# Mutating a nanobody against an Alienimonas acyl carrier protein

The target is an acyl carrier protein from Alienimonas.

Target sequence: MTASQASPDAAHPAPAIRAFVHEQFPLAAQRDLSDDDSLLDSGAVDSLGILDLVGFLESRFEIQIADEDVVGEHFDSVAAMAEFVESKRAGI

Starting nanobody, numbered sequentially along the chain: QVQLVESGGGLVQAGGSLRLSCAASGFTISKYFMYWYRQAPGKEREWVAAINPSGSFTEYADSVKGRFTISRDNAKNTVYLQMNSLKPEDTAVYYCYVYIREDYWGQGTQVTVSA

Predicted structure:
């Protein structure tokens, strides 16, 4: 299954982010991290891995992420990224 | 404890209308996006509508645009789905949903649209 045809809905972003994190960062899956667990403090994602997360969010959710938004407040957990994506969709 | 309780489902003829309610308890909805999803027999659960905290932004699945309206009353801690021009393909269990560090689902309310 290589086609990205199956992502039609503007559903809540957390499931897609969770799946990507578990697929791209095996330690997150191995440690069974919850959405609220720190990806950096757990060691599941390093600072270079944040670039992969930025690219995924921009592509998957069709948003643009400015350099000043690339901060731990937005990227340190699945929950933080989901909230950030929601805020970008609504302009809030 | 976060709870979502849907109501307002039922049997209606095609072309009819229903209004669903989602009463929230254990948190105040005023800070959160609220969502409706539905699941028809033998199908995966699918997103239907979303509304931001203030109610200024709403979004709908293509299959329901122009027929369904999501709204919220933050003072009553309740979210609504007005469903007009109902079709048999709208038959499903409708679920209210919120994300607060994890997924929270209501128990669902059945909507059945007869031809």
């Amino acid at each position: 299954m290589t086609a990205s045809q199956a992502s039609p809905d503007a559903a809540h972003p957390a499931p897609a982010i969770r799946a990507f994190v578990h697929e791209q960062f095996p330690l997150a899956a191995q440690r069974d991290l919850s959405d609220d667990d720190s990806l950096l403090d757990s060691g599941a994602v390093d600072s270079l891995g944040i670039l992969d997360l930025v690219g995924f969010l921009e592509s998957r959710f069709e948003i643009q992420i400015a350099d000043e938004d690339v901060v731990g407040e937005h990227f340190d957990s699945v929950a933080a990224m989901a909230e950030f994506v929601e805020s970008k969709r609504a302009g809030i | 404890q976060v709870q979502l309780v849907e109501s307002g489902g039922g049997l209606v003829q095609a072309g009819g209308s229903l209004r669903l309610s989602c009463a929230a308890s254990g948190f105040t909805i005023s800070k959160y996006f609220m969502y409706w999803y539905r699941q028809a027999p033998g199908k995966e659960r699918e997103w239907v509508a979303a509304i931001n905290p203030s109610g200024s932004f709403t979004e709908y699945a293509d299959s329901v645009k122009g027929r369904f309206t999501i709204s919220r009353d933050n003072a009553k801690n309740t979210v609504y789905l007005q469903m007009n021009s109902l079709k048999p393909e709208d038959t499903a269990v409708y679920y209210c949903y919120v994300y607060i560090r994890e997924d929270y689902w209501g128990q669902g309310t059945q909507v059945t649209v007869s031809a």

All structures here were computed, and every effect on binding is a prediction drawn from how the modelled interface scored, with nothing measured.

## The tyrosines around target H12

The first mutant, Y35L + Y99L, scored far below the starting design, which served as the reference. In that design, Y35 in CDR1 lay against target A11 and H12 and hydrogen bonded to E86. Y99 in CDR3 rested against target H12, A14, D35 and A79 and hydrogen bonded to D35. Leucine has neither a flat ring nor a hydroxyl, and the mutant could not be placed reliably on the target. This pair alone did not show which loss mattered.

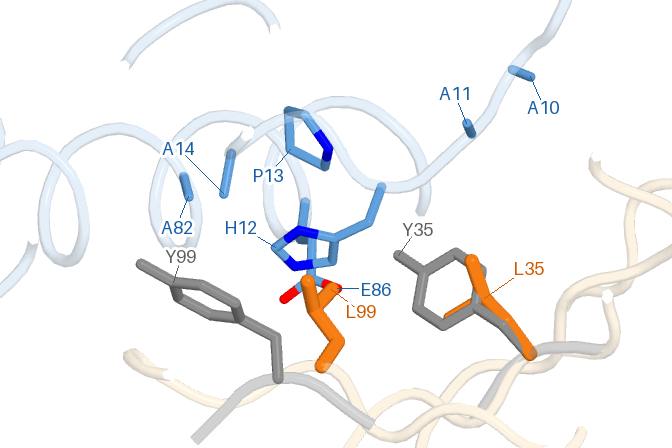
Y35L + Y99L overlaid on the reference pose near target H12, A14 and E86, with old side chains in gray, new ones in orange and target residues in blue. Each close-up shows one of several predicted models, with close polar atoms joined by dashes; the text counts only contacts that most of the models share.

Y35F + Y97H also landed far below the reference. Phenylalanine kept the ring at 35 but lacked the hydroxyl needed to bond with target E86. Histidine put a smaller, more polar ring at CDR3 position 97, where tyrosine had leaned on target H12. No dependable pose emerged, and either mutation could have been responsible.

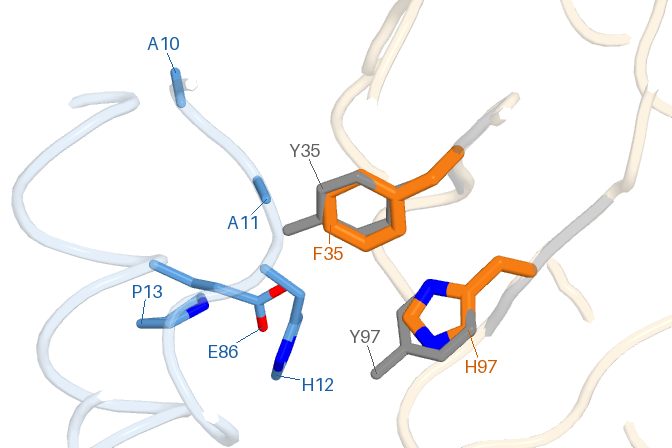
Y35F + Y97H overlaid on the reference pose, with target A11, H12 and E86.

With P53L + Y97N, the score fell far below the reference. P53 in CDR2 had made no lasting contact with the target, although a proline can help set a loop's shape. Asparagine at 97 removed the aromatic face that had met target H12. The binding mode became uncertain, so lost packing and a disturbed loop both remained possible explanations.

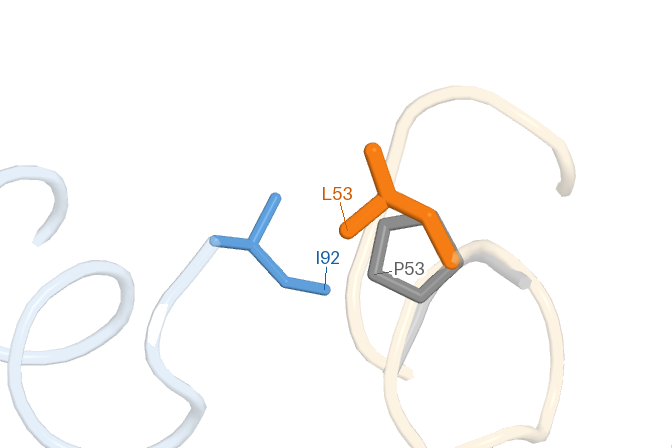
P53L overlaid on the reference pose, near target I92.

Y99F scored below the reference. It removed only the hydroxyl from the binder's tyrosine, yet the model no longer settled on a trustworthy pose. That suggested the hydrogen bond to target D35 helped hold CDR3 in place.

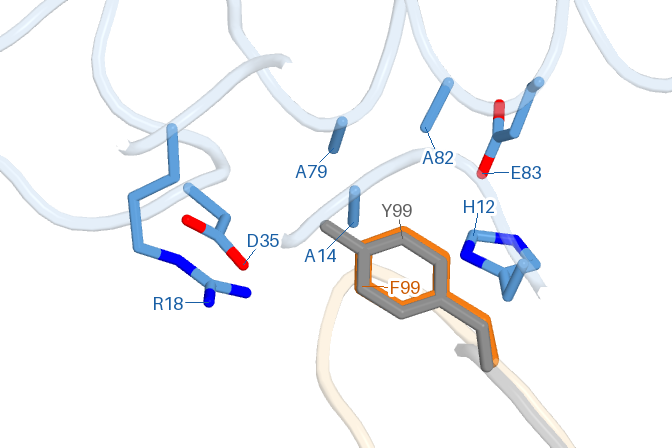
Y99F with target H12, A14, D35 and A79.

Y99L on its own came in far below the reference, again without a reliable pose. Its larger drop compared with phenylalanine implied that the ring contributed too, probably by offering a broad face to target H12, A14 and A79. This mutation was also enough to account for the first mutant's result, which left the effect of Y35L unknown.

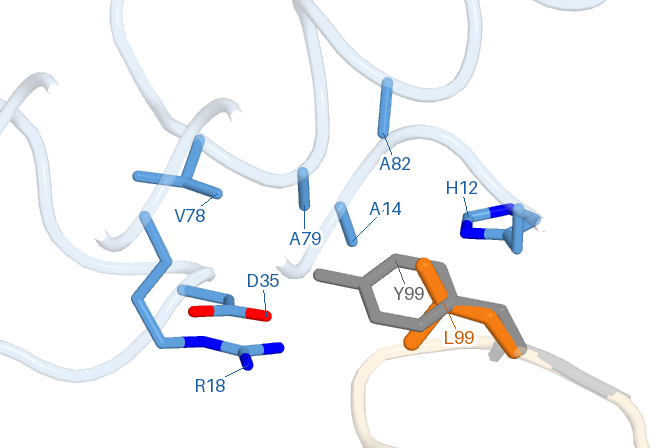
Y99L overlaid on the reference pose, among target H12, A14, D35 and A79.

## CDR3 and the target's charged side chains

D103N scored far below the reference. The binder's D103 had formed a salt bridge with R18 on a target helix. Asparagine is nearly the same size and can still hydrogen bond, but it is neutral. The predicted complex became unreliable after this small change, which pointed to the negative charge as the useful feature.

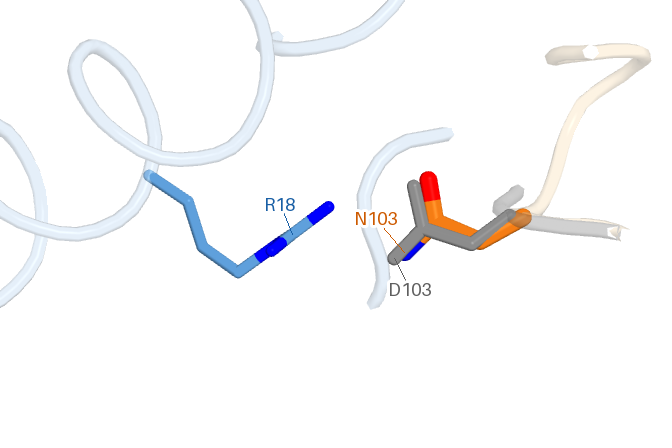
D103N overlaid on the reference pose, beside target R18.

Y99D ended up far below the reference too. Aspartate gave up the ring and brought a negative charge to a position whose hydrogen-bond partner, target D35, was itself acidic. Lost packing and repulsion were both plausible, though the placement was too uncertain to show either.

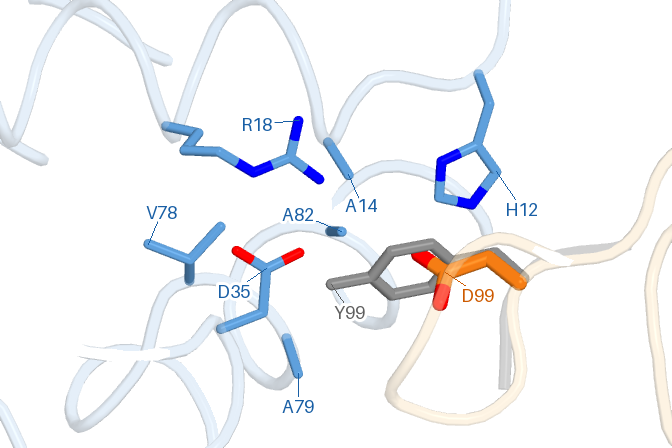
Y99D overlaid on the reference pose, with target H12, A14, D35 and A79.

For F33Y + Y99L, the score was far below the reference. F33 in CDR1 had sat against target E86 and A90, and tyrosine added a hydroxyl to that ring. The mutant had no convincing pose, but Y99L had already done the same alone, so little could be learned about position 33.

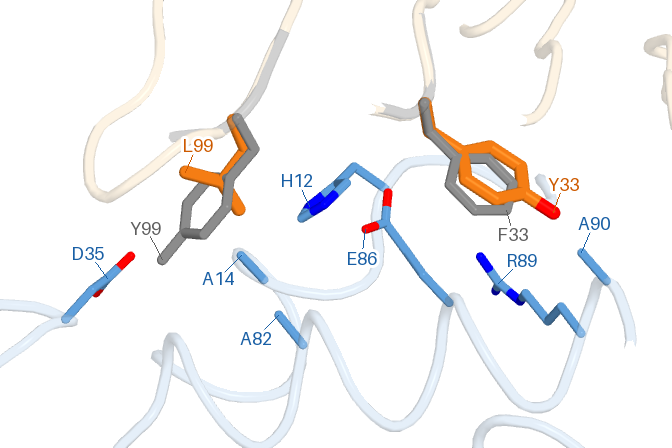
F33Y + Y99L overlaid on the reference pose, with target H12, D35, E86 and A90.

R101L dropped far below the reference. The CDR3 arginine had lain against target D36 and formed a salt bridge with it. Leucine offered a shorter, nonpolar side chain to that acidic loop, and the model could not dock the mutant with any certainty. A long, positively charged residue seemed a better match.

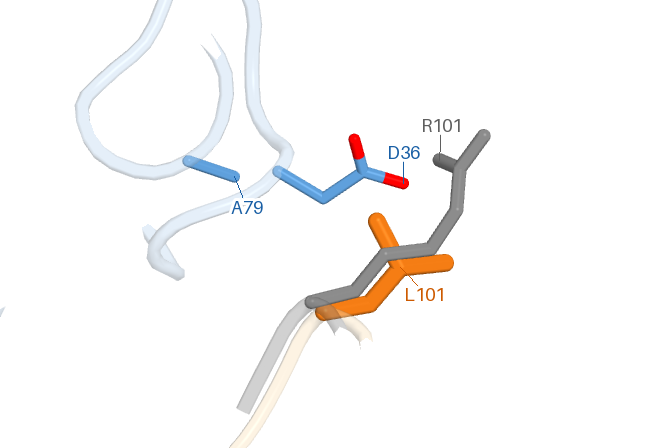
R101L overlaid on the reference pose, near target D36 and A79.

## CDR2 and the target's helices

N52D scored far above the reference and became the new one. N52 in CDR2 had only grazed target A90 and I92, and the aspartate made no consistent contact at all. Elsewhere, binder F57 gained packing against target R89. The new charge may have favored that basic neighborhood or shifted the CDR2 loop, but direct contacts at 52 did not explain so large a gain.

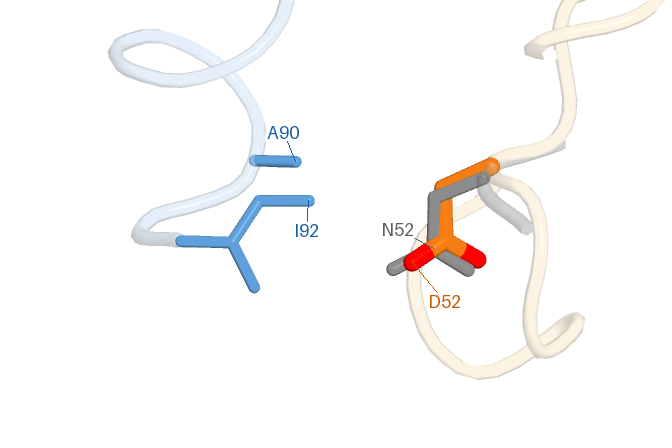
N52D with target A90 and I92.

D103E, added on top of N52D, scored above the reference and was carried forward as well. The salt bridge from this binder position to target R18 was present before and after. Glutamate keeps the charge and adds a methylene, so the extra reach may have allowed a more comfortable geometry. Together with D103N, this suggested that charge was the main requirement and length a refinement.

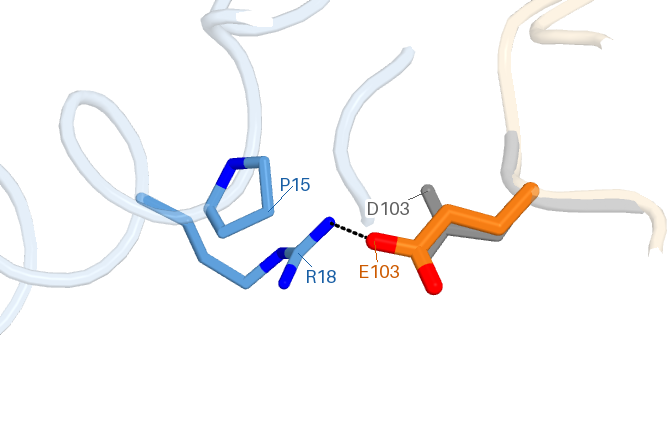
D103E with target P15 and R18.

## The target's N-terminal loop and the patch around D35

A50P + Y97F came out above the reference, and both mutations joined N52D and D103E in the new one. At the start of CDR2, A50 had hardly reached target A10, whereas proline packed against it. F97 kept the contact that tyrosine had made with target H12, so the hydroxyl there appeared dispensable. Binder framework residue W47 also gained a hydrogen bond to target D9. A snugger fit along this loop was a reasonable explanation, but neither mutation was tested alone and the credit belonged to the pair.

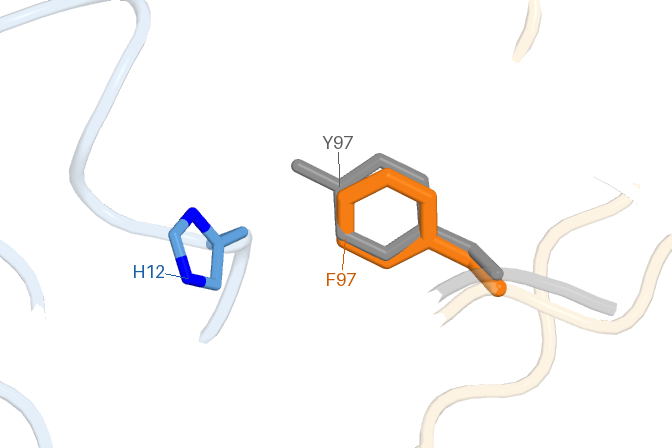
Y97F beside target H12.

E59L + Y99F scored below this updated reference. E59 in CDR2 had touched target P8 and A10, and leucine kept only A10. F99 still packed against target H12, A14, D35 and A79, but the hydrogen bond to D35 was gone. The drop agreed with the earlier result for Y99F alone, although a cost from E59L could not be excluded.

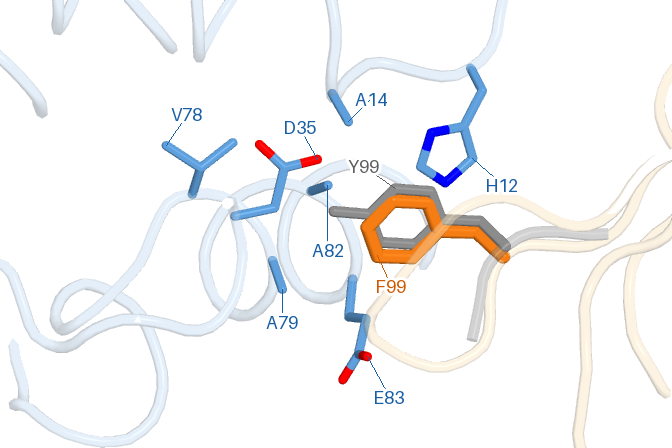
Y99F among target H12, A14, D35 and A79.

Y99D, tried again in this background, fell far below the reference. As before, no reliable pose was found. The accumulated mutations evidently could not make up for exchanging the tyrosine's packing and hydrogen bond for a short acid near target D35.

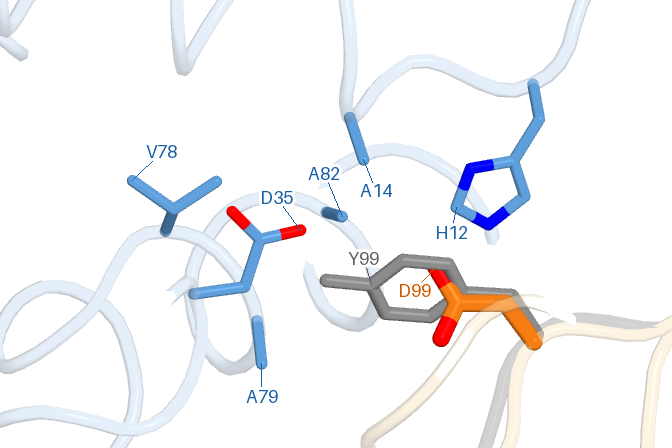
Y99D overlaid on the reference pose, near target H12, A14, D35 and A79.

Y99R likewise scored far below the reference. An arginine might have been expected to pair with target D35, but the model found no convincing arrangement for the complex. The site also included target A14 and A79, and a flexible, charged chain was probably a poor substitute for a rigid ring against those small nonpolar residues.

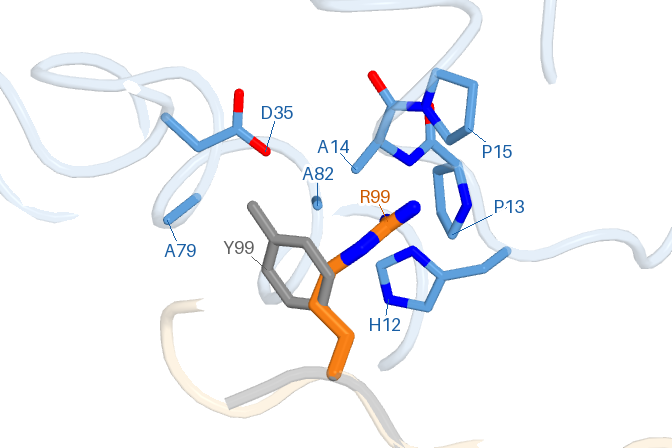
Y99R overlaid on the reference pose, with target H12, A14, D35 and A79.

R101K scored about level with the reference and was not kept. By this stage the binder's R101 rested against target D36 without the salt bridge seen in the starting design. Lysine kept the packing and did form a salt bridge, with no net gain. Read alongside R101L, this suggested that either long basic residue suited the position, and that an added salt bridge need not raise predicted affinity.

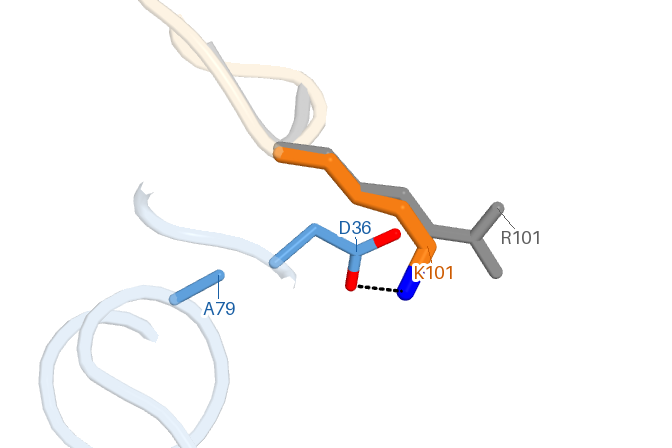
R101K with target D36 and A79.

Y99S was far below the reference. Serine retained a hydroxyl, but on a side chain probably too short to reach target D35 or cover the surface the ring had covered. Its pose was uncertain. Phenylalanine had offered the ring alone and serine the hydroxyl alone, and neither matched tyrosine.

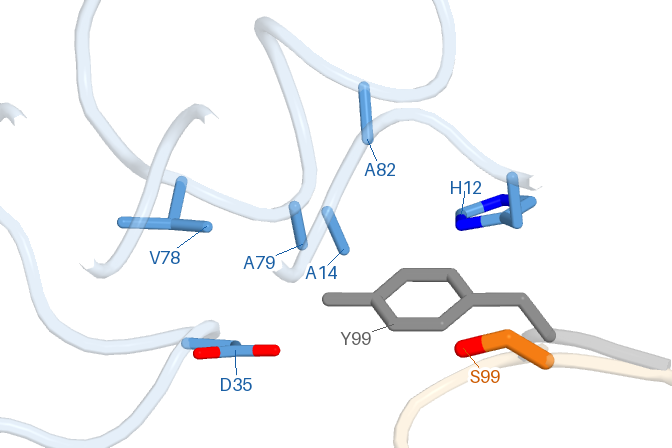
Y99S overlaid on the reference pose, among target H12, A14, D35 and A79.

## Acidic binder residues around the rim

D52A + E103A scored far below the reference. In that reference, D52 only brushed target A90 and I92, while E103 held the salt bridge to target R18. The alanines removed both negative charges, and the model lost any clear placement of the binder. Breaking the R18 pairing fitted what D103N had shown, but position 52 had also proved influential, so the loss could not be divided between them.

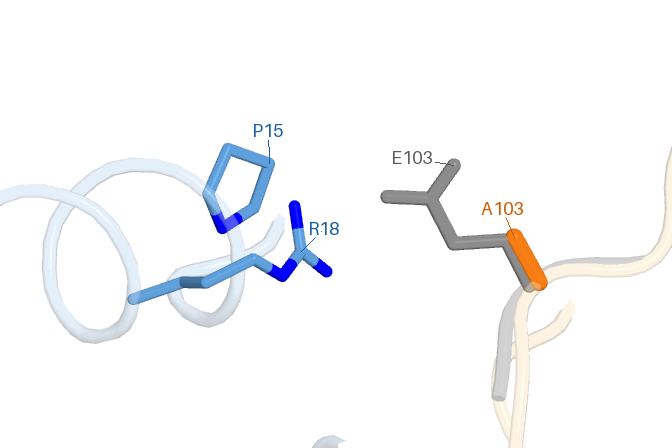
E103A overlaid on the reference pose, with target P15 and R18.

E59M left the score essentially unchanged, and the reference kept its glutamate. Methionine touched target P8 and A10 just as E59 had. Both side chains are long and unbranched near the backbone, which suggested that this binder position supplied modest packing and did not depend on charge.

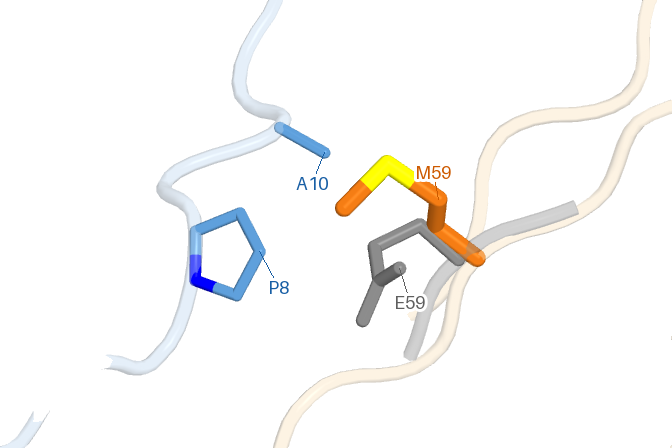
E59M with target P8 and A10.

## What the target wants from a binder

The best design overall carried A50P + N52D + Y97F + D103E. It scored far above the starting nanobody, and its interface was predicted with confidence.

Final sequence: QVQLVESGGGLVQAGGSLRLSCAASGFTISKYFMYWYRQAPGKEREWVAPIDPSGSFTEYADSVKGRFTISRDNAKNTVYLQMNSLKPEDTAVYYCFVYIREEYWGQGTQVTVSA

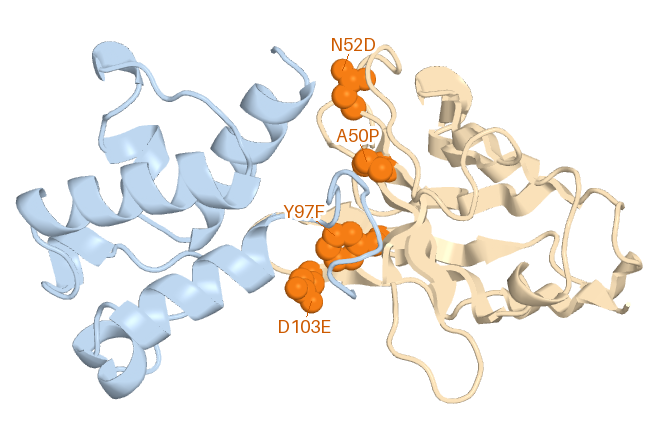
The whole final complex, with the target in pale blue, the binder in pale orange and the side chains that differ from the start as orange spheres.

The predictions favored tyrosine at binder position 99 most clearly, with its ring against target H12, A14 and A79 and a hydrogen bond to D35. Phenylalanine cost less than leucine, aspartate, arginine or serine, but every replacement scored lower. On either side, they favored charges complementary to the target: an acid at 103 for R18, preferably glutamate, and arginine or lysine at 101 beside D36.

Along the target's N-terminal loop, the preferred design paired P50 against A10 with F97 against H12. Binder W47 bonded to target D9, and binder Y37 to the backbone of H12, though neither was mutated. Position 59 accepted glutamate or methionine equally well.

At the target's C-terminal helix, binder F33 and F57 supplied aromatic packing around A90, and Y35 hydrogen bonded to E86. Keeping these was the cautious choice, since F57 was never changed and the other two were changed only alongside other mutations. Aspartate at nearby binder position 52 was strongly favored over asparagine despite making almost no contact.

The changes to avoid, according to the predictions, were replacing Y99, neutralizing position 103 and putting a nonpolar residue such as leucine at 101.